Engineer: The target is a DUF1436 family protein: MNFTKQEWFYAEAYENQDFINISTFSGFRIKARDPDGANLCLSKDASNEELGQAALLALSKSRKIEQSEIATFFDRDNVKQRYNNWIANLMDKYGYKTKRALFKKMMQCSIEIRDGVLTISPSIHEKLEGWGGGLPKSDDVVLPINSSPEEIGAGLRLAFSRCR

The starting design is a 76-residue minibinder: EDVNYDDLDSDEDDKPPAGQSSDLTPAEYKAFLAFAEKYGDKVTPRDLLRIFKVIARLKRKGKVATFDHLKRALER

Here is the predicted structure of the unmutated complex.
């Protein structure tokens, strides 16, 4: 995968009691869920290598949205629809009856490649569907861009262990 | 105090008005780009949904979201 042609690649990882989801986000300075990107669901028992491969795939599909495309990509109804579809698909796949059951114990980490460095950042679960970045930067997992999938997967698990 | 900044993360059905466009007007787009240029690195994907909720609430009151409205949405 060629991570040198774009300044910034972004994905989000989510984990609750039943699954890990890794999804591609695209944009410019602001990112939003990319419907043409990855949306990968993995077992909690997935190997570190499998997690790292999923993270790299999701990152590889992250794209810069050029200024001429911003109004379309960040159309309010489309952004909200992509989010609601993501929820609906997870609830259907794993049998949740309510959004509360899906989100109550969910953790979120950001995954980015920026300036030749791969960074996985834990978060604080502040509201049912909301995670904040109030943790110190020393909690970030920082890896070389050429790290193995196994190292990346282990890093993601470490970052999840630091979520609050 | 021209918009309610509470419940920006709520899962309540904040449905758009029937027949009203969800598109950003030229003025809203200009404010959004100026905001993104200054604060874009600080905007999480959750923050984007919160920002859109503020824009929608202002639209329902016949008002145009400004840079300052978007900044306040980010701080909440």
């Amino acid at each position: 995968m060629n991570f040198t042609k774009q300044e910034w690649f972004y994905a989000e990882a989510y984990e609750n009691q039943d699954f890990i989801n890794i999804s591609t986000f695209s944009g410019f300075r602001i990112k939003a869920r990319d419907p043409d990107g990855a949306n990968l669901c993995l077992s909690k028992d997935a190997s570190n290598e499998e997690l790292g491969q999923a993270a790299l795939l999701a990152l590889s599909k992250s794209r810069k949205i050029e200024q001429s495309e911003i109004a379309t990509f960040f159309d309010r109804d489309n952004v909200k629809q992509r989010y609601n579809n993501w929820i609906a698909n997870l609830m259907d796949k794993y049998g949740y009856k309510t959004k509360r059951a899906l989100f109550k114990k969910m953790m979120q980490c950001s995954i980015e490649i920026r300036d030749g460095v791969l960074t996985i950042s834990p978060s604080i679960h502040e509201k049912l569907e909301g995670w904040g970045g109030g943790l110190p930067k020393s909690d970030d997992v920082v890896l070389p861009i050429n790290s193995s999938p196994e190292e990346i997967g282990a890093g993601l698990r470490l970052a999840f262990s630091r979520c609050r | 105090e021209d918009v309610n900044y509470d419940d920006l993360d709520s899962d309540e059905d904040d449905k758009p008005p029937a027949g009203q466009s969800s598109d950003l007007t030229p003025a809203e787009y200009k404010a959004f780009l100026a905001f993104a240029e200054k604060y874009g690195d600080k905007v999480t994907p959750r923050d984007l949904l919160r920002i859109f909720k503020v824009i929608a609430r202002l639209k329902r009151k016949g008002k145009v979201a400004t840079f300052d409205h978007l900044k306040r949405a980010l701080e909440r």

What is the site like?

Analyst: It includes a target loop carrying F28, R29 and I30, a mostly helical stretch from Q67 to Y83, and strand residues such as F25 and R33. All structures and binding effects here are computed predictions rather than measurements.

Engineer: The best design so far is our template. What does the first step, E37R in the binder's first helix, do?

Analyst: The starting design has no reliable placement on the target, so E37's partners are unknown. Computed binding goes down. The variant cannot be placed either, so contacts don't explain the cost of reversing this charge.

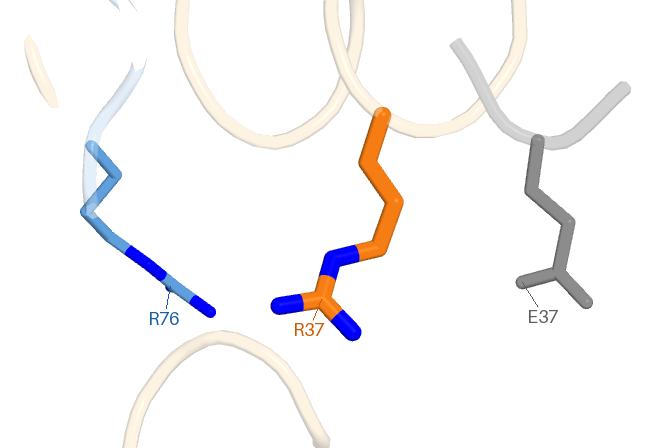
E37R near target R76, with the old binder overlaid on the new pose, the old side chain gray, the new one orange and target residues blue. Only one of the repeated predictions is pictured each time, with dashes for its possible hydrogen bonds; the text follows the consensus of the predictions, so the two can differ.

Engineer: And F32L, in the same helix?

Analyst: F32's contacts are likewise unknown in this template. Predicted affinity is lower, and the pose stays uncertain. The ring may supply packing that leucine cannot.

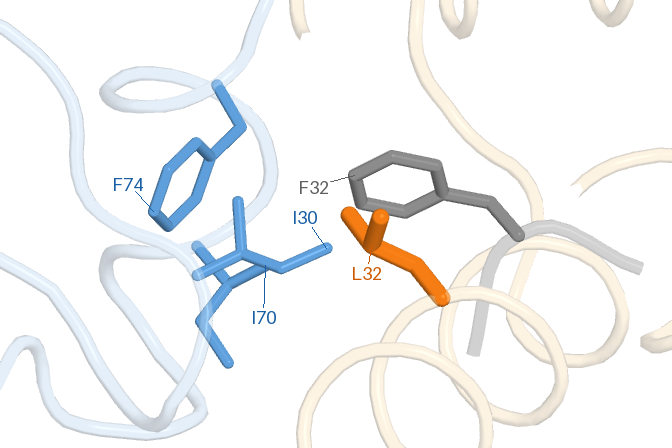
F32L with target I30, I70 and F74.

Engineer: What about D11K, in a binder loop?

Analyst: D11 has no assignable partners here. The variant is predicted to bind more weakly. Lysine reverses a charge in an acidic stretch, but without a dependable pose the cause remains open.

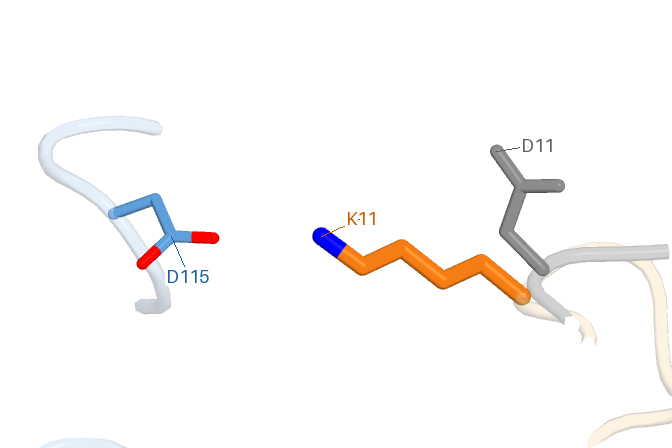
D11K near target D115, with the old binder overlaid on the new pose.

Engineer: What happens with the loop mutation D23V?

Analyst: D23's surroundings are also unresolved. Computed binding goes up sharply, and this becomes the template. The binder now has a credible pose, with V23 just grazing target D75. So little contact suggests that the gain comes from removing a negative charge beside an acidic part of the target.

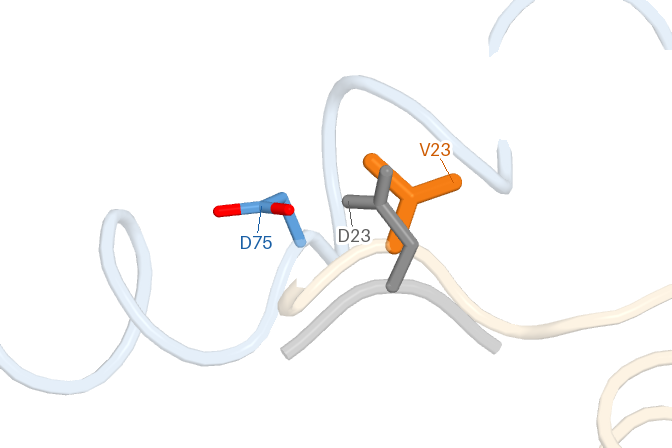
D23V beside target D75.

Engineer: Next door, what does S22N do?

Analyst: S22 hydrogen-bonds to target D75 and D77 and rests against D77. Predicted affinity is about the same, so serine stays. Asparagine keeps the bond to D77 and leans on target R76, suggesting that the bond to D75 is dispensable.

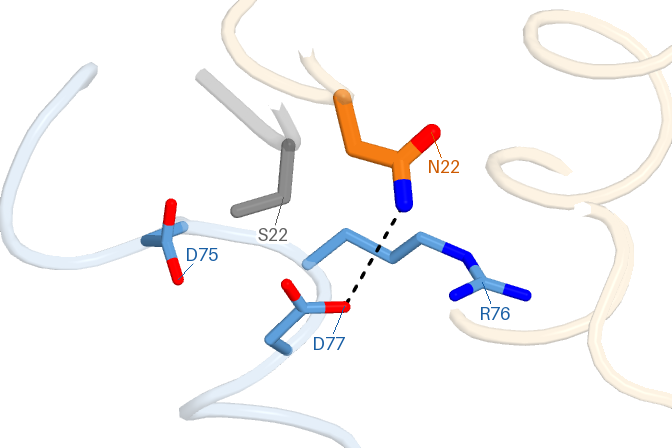
S22N with target D75, R76 and D77.

Engineer: How does G40F, in the first helix, fare?

Analyst: G40 lightly brushes target R29 and I30. The mutation is predicted to destabilize the complex severely, and the binder loses its defined placement. There is probably no room for a ring so close to that target loop.

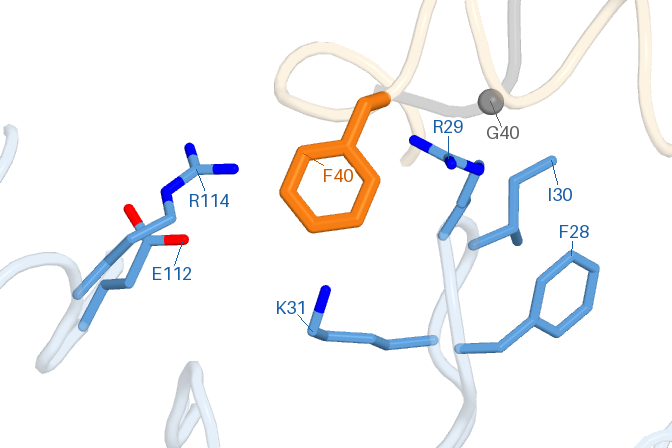
G40F with target F28, R29, I30, K31, E112 and R114.

Engineer: And V43L, in the loop between the first two helices?

Analyst: V43 sits against target I30. Computed binding goes down steeply, with no trustworthy pose. Leucine is still hydrophobic but longer and branched farther out, so shape seems to matter here.

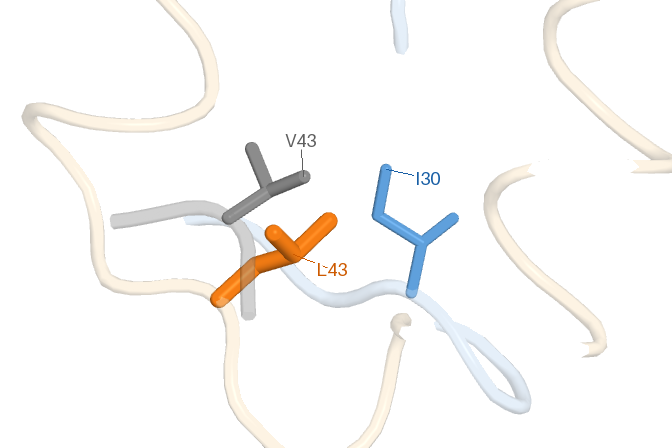
V43L beside target I30.

Engineer: What about V43S?

Analyst: This replaces the same valine on target I30. Predicted affinity is lower, though the drop is smaller than with leucine. The pose is again uncertain. Small, polar serine probably gives up hydrophobic contact, which may cost less than crowding.

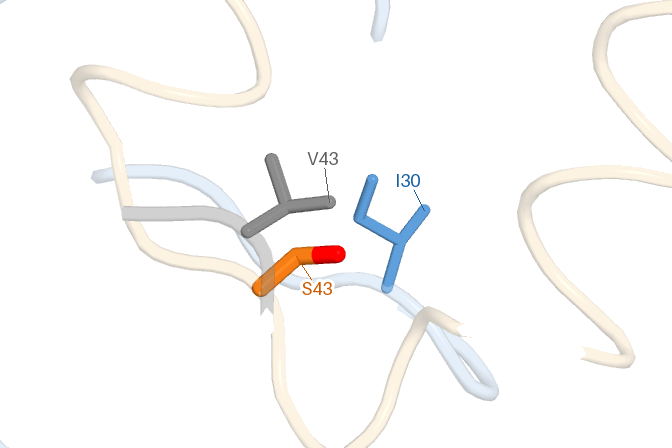
V43S beside target I30.

Engineer: What does the loop mutation D13F do?

Analyst: D13 forms a salt bridge with target K80. The variant is predicted to bind far more weakly and cannot be placed reliably. Phenylalanine cannot pair with lysine's charge, a likely part of the loss.

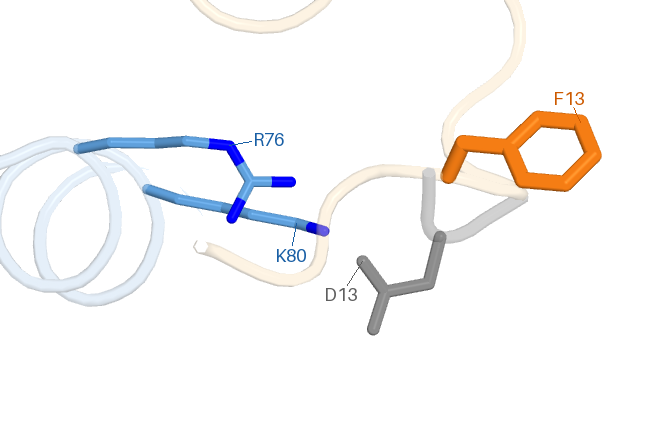
D13F overlaid on the earlier pose, with target R76 and K80.

Engineer: Back at binder position 40, how about G40Q?

Analyst: The glycine only skims target R29 and I30. Computed binding goes down heavily, leaving the pose unresolved. A flexible polar side chain fares like the aromatic one, which points to a lack of space.

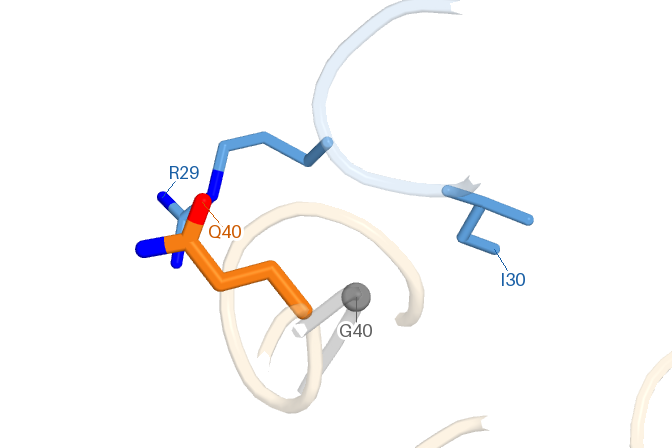
G40Q overlaid on the earlier pose, with target R29 and I30.

Engineer: And S22A?

Analyst: It removes the hydroxyl from the serine that bonds to target D75 and D77. Computed binding is essentially unchanged, and the template stays. Alanine makes only glancing contact with D77, so those hydrogen bonds apparently add little, perhaps because water can replace them.

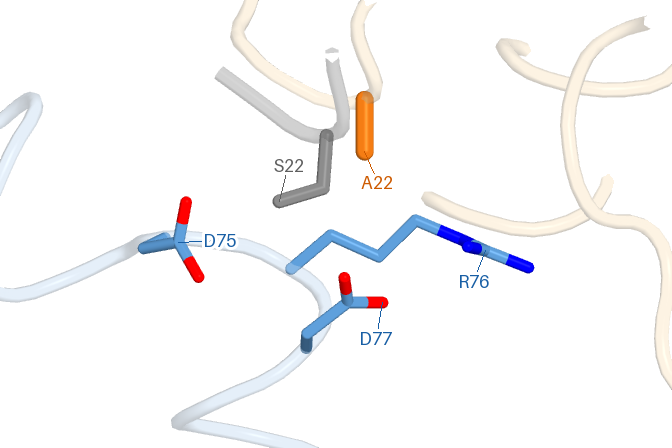
S22A with target D75, R76 and D77.

Engineer: What comes of A36V, in the first helix?

Analyst: A36 nestles against target F28 and I30. Predicted affinity is much lower, and no clear pose emerges. The methyl group probably fits a space too tight for valine, which also favors helices less.

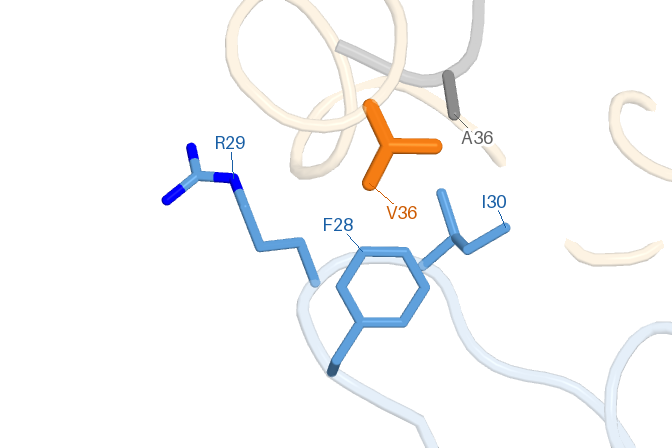
A36V with target F28, R29 and I30.

Engineer: Moving to the second helix, what does P45E do?

Analyst: P45 lies against target F25 and Y83. This step is predicted to stabilize the complex greatly, and it joins D23V in the template. Glutamate keeps both aromatic partners and adds packing and a salt bridge with target R33, while binder F52 loses contact with target F74. The charge pair plausibly helps, though replacing a rigid proline with a longer side chain may also matter.

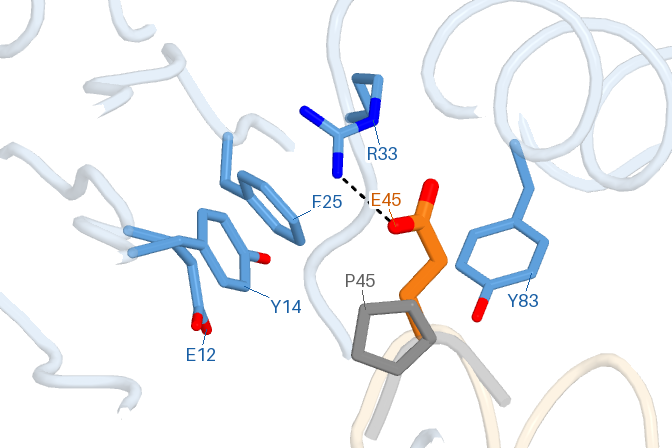
P45E with target E12, Y14, F25, R33 and Y83.

Engineer: And F52L, farther along that helix?

Analyst: F52 contacts target R76 and V79. The variant is predicted to bind more tightly and is carried forward. Leucine keeps both partners. Elsewhere, binder S22 gains a hydrogen bond to the backbone of target D77, and binder V23 settles against target A71 and D75, although binder E45 loses its packing with target R33. The smaller side chain may let the binder's loop sit closer.

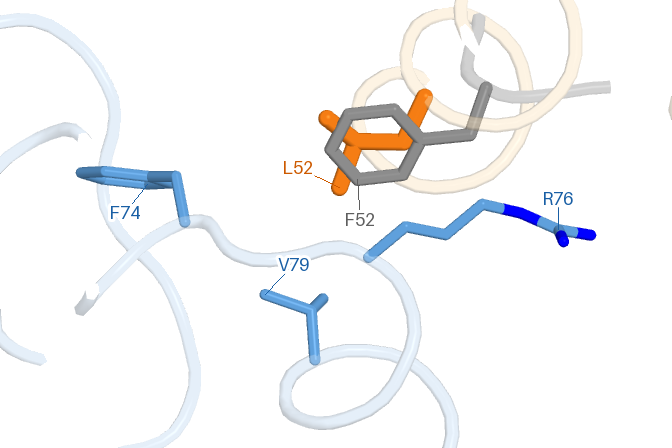
F52L with target F74, R76 and V79.

Engineer: What about L48D, also in the second helix?

Analyst: L48 sits among target I30, A32, F74 and V79. Computed binding goes down drastically, and the placement becomes uncertain. Aspartate would put a charge in a hydrophobic pocket while filling less of it, which probably explains the loss.

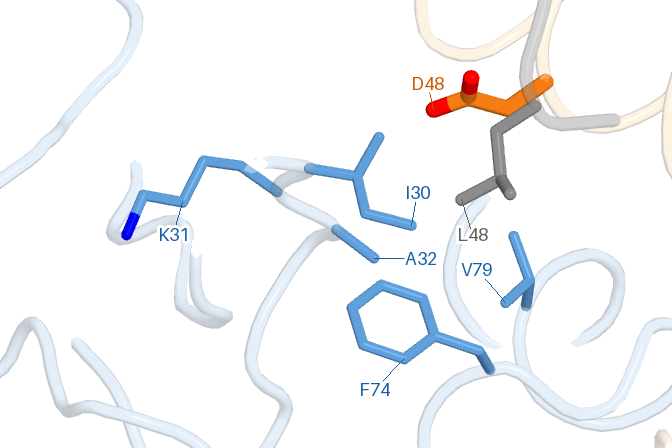
L48D with target I30, K31, A32, F74 and V79.

Engineer: How does the loop mutation L24I fare?

Analyst: L24 rests on target A71. Predicted affinity is lower. Isoleucine hardly reaches A71, binder V23 loses that contact, and binder S22 loses its packing with target D77 and its bond to that backbone. Branching nearer the main chain seems to shift the loop.

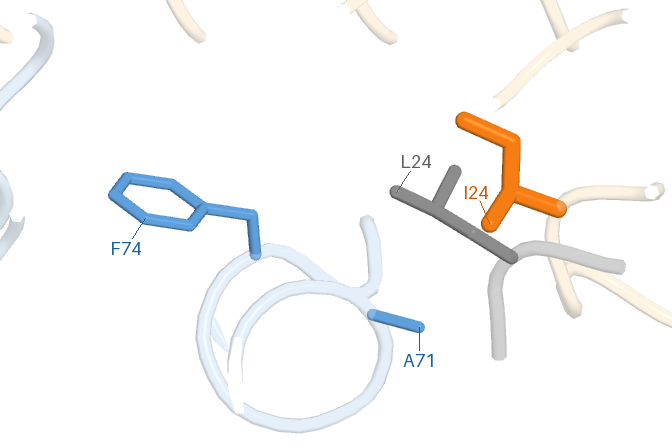
L24I with target A71 and F74.

Engineer: Returning to binder position 32, what does F32I do?

Analyst: In this template, F32 touches target F28, I30, I70 and F74. The mutation is predicted to destabilize the complex strongly. Isoleucine retains only I30. The binder's loop contacts also change: L24 gains target F74, while V23 loses target D75 and S22 its bond to the backbone of target D77. Together with F32L, this suggests that the ring spans the target's loop and helix as smaller aliphatic groups cannot.

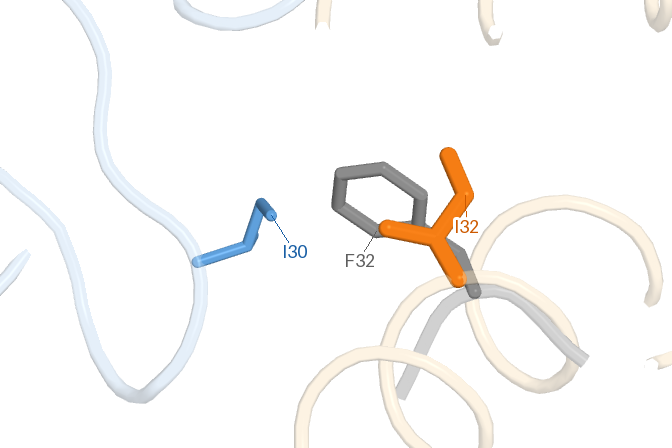
F32I beside target I30, with the old binder overlaid on the new pose.

Engineer: And A56Y, in the second helix?

Analyst: A56 touches target R76. Computed binding holds about level, so alanine stays. Tyrosine also lies against R76, binder S22 gains a backbone hydrogen bond with that residue, and binder Y29 gains a hydrogen bond to target Q67. There appears to be room for a ring, but the added contacts bring no clear benefit.

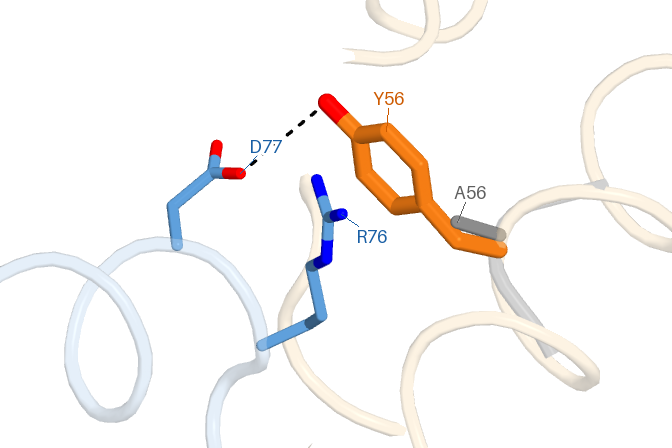
A56Y with target R76 and D77.

Engineer: What happens with E45F?

Analyst: E45 contacts target F25 and Y83 and pairs with R33. Predicted affinity hardly moves, and the template keeps glutamate. Phenylalanine gives up the salt bridge but touches target A32 and V79 as well as F25 and Y83. Binder R46 shifts its packing from target Y83 and E129 to G130 and the like-charged K127. Extra hydrophobic contact may offset the lost charge pair, giving two ways to improve on proline.

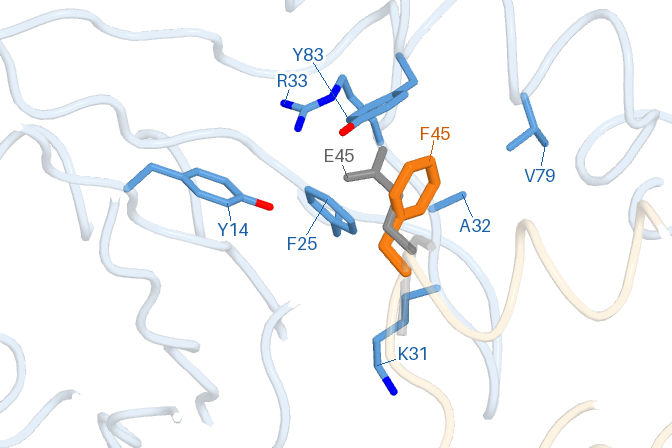
E45F with target Y14, F25, K31, A32, R33, V79 and Y83.

Engineer: Which design is best overall?

Analyst: The one carrying D23V, P45E and F52L, which is predicted to bind far more tightly than the start: EDVNYDDLDSDEDDKPPAGQSSVLTPAEYKAFLAFAEKYGDKVTERDLLRILKVIARLKRKGKVATFDHLKRALER

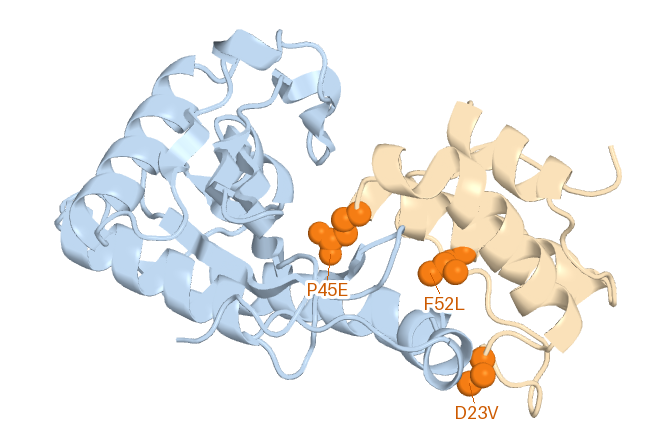
The whole final complex, with the target pale blue, the binder pale orange and side chains that differ from the start as orange spheres.

Engineer: So what does this target want from a binder?

Analyst: The predictions favor a closely fitted hydrophobic center around target I30 and F74, with an aromatic ring at binder position 32, leucine at 48 and valine at 43. Facing the target loop from F28 to I30, they favor very small residues: alanine at 36 and glycine at 40.

Around that center, they favor aspartate at binder position 13 to pair with target K80, uncharged valine at 23 beside target D75, and leucine at 24 and 52. Position 45 takes either glutamate, reaching target R33, or phenylalanine, with broader packing. Positions 22 and 56 tolerate the mutations tried.

They argue against added bulk at binder positions 36, 40 and 43, serine at 43, a negative charge at 23 or 48, and losing the ring at 32. Charge reversals at 11 and 37 also look unfavorable, though that evidence comes from designs without a reliable pose.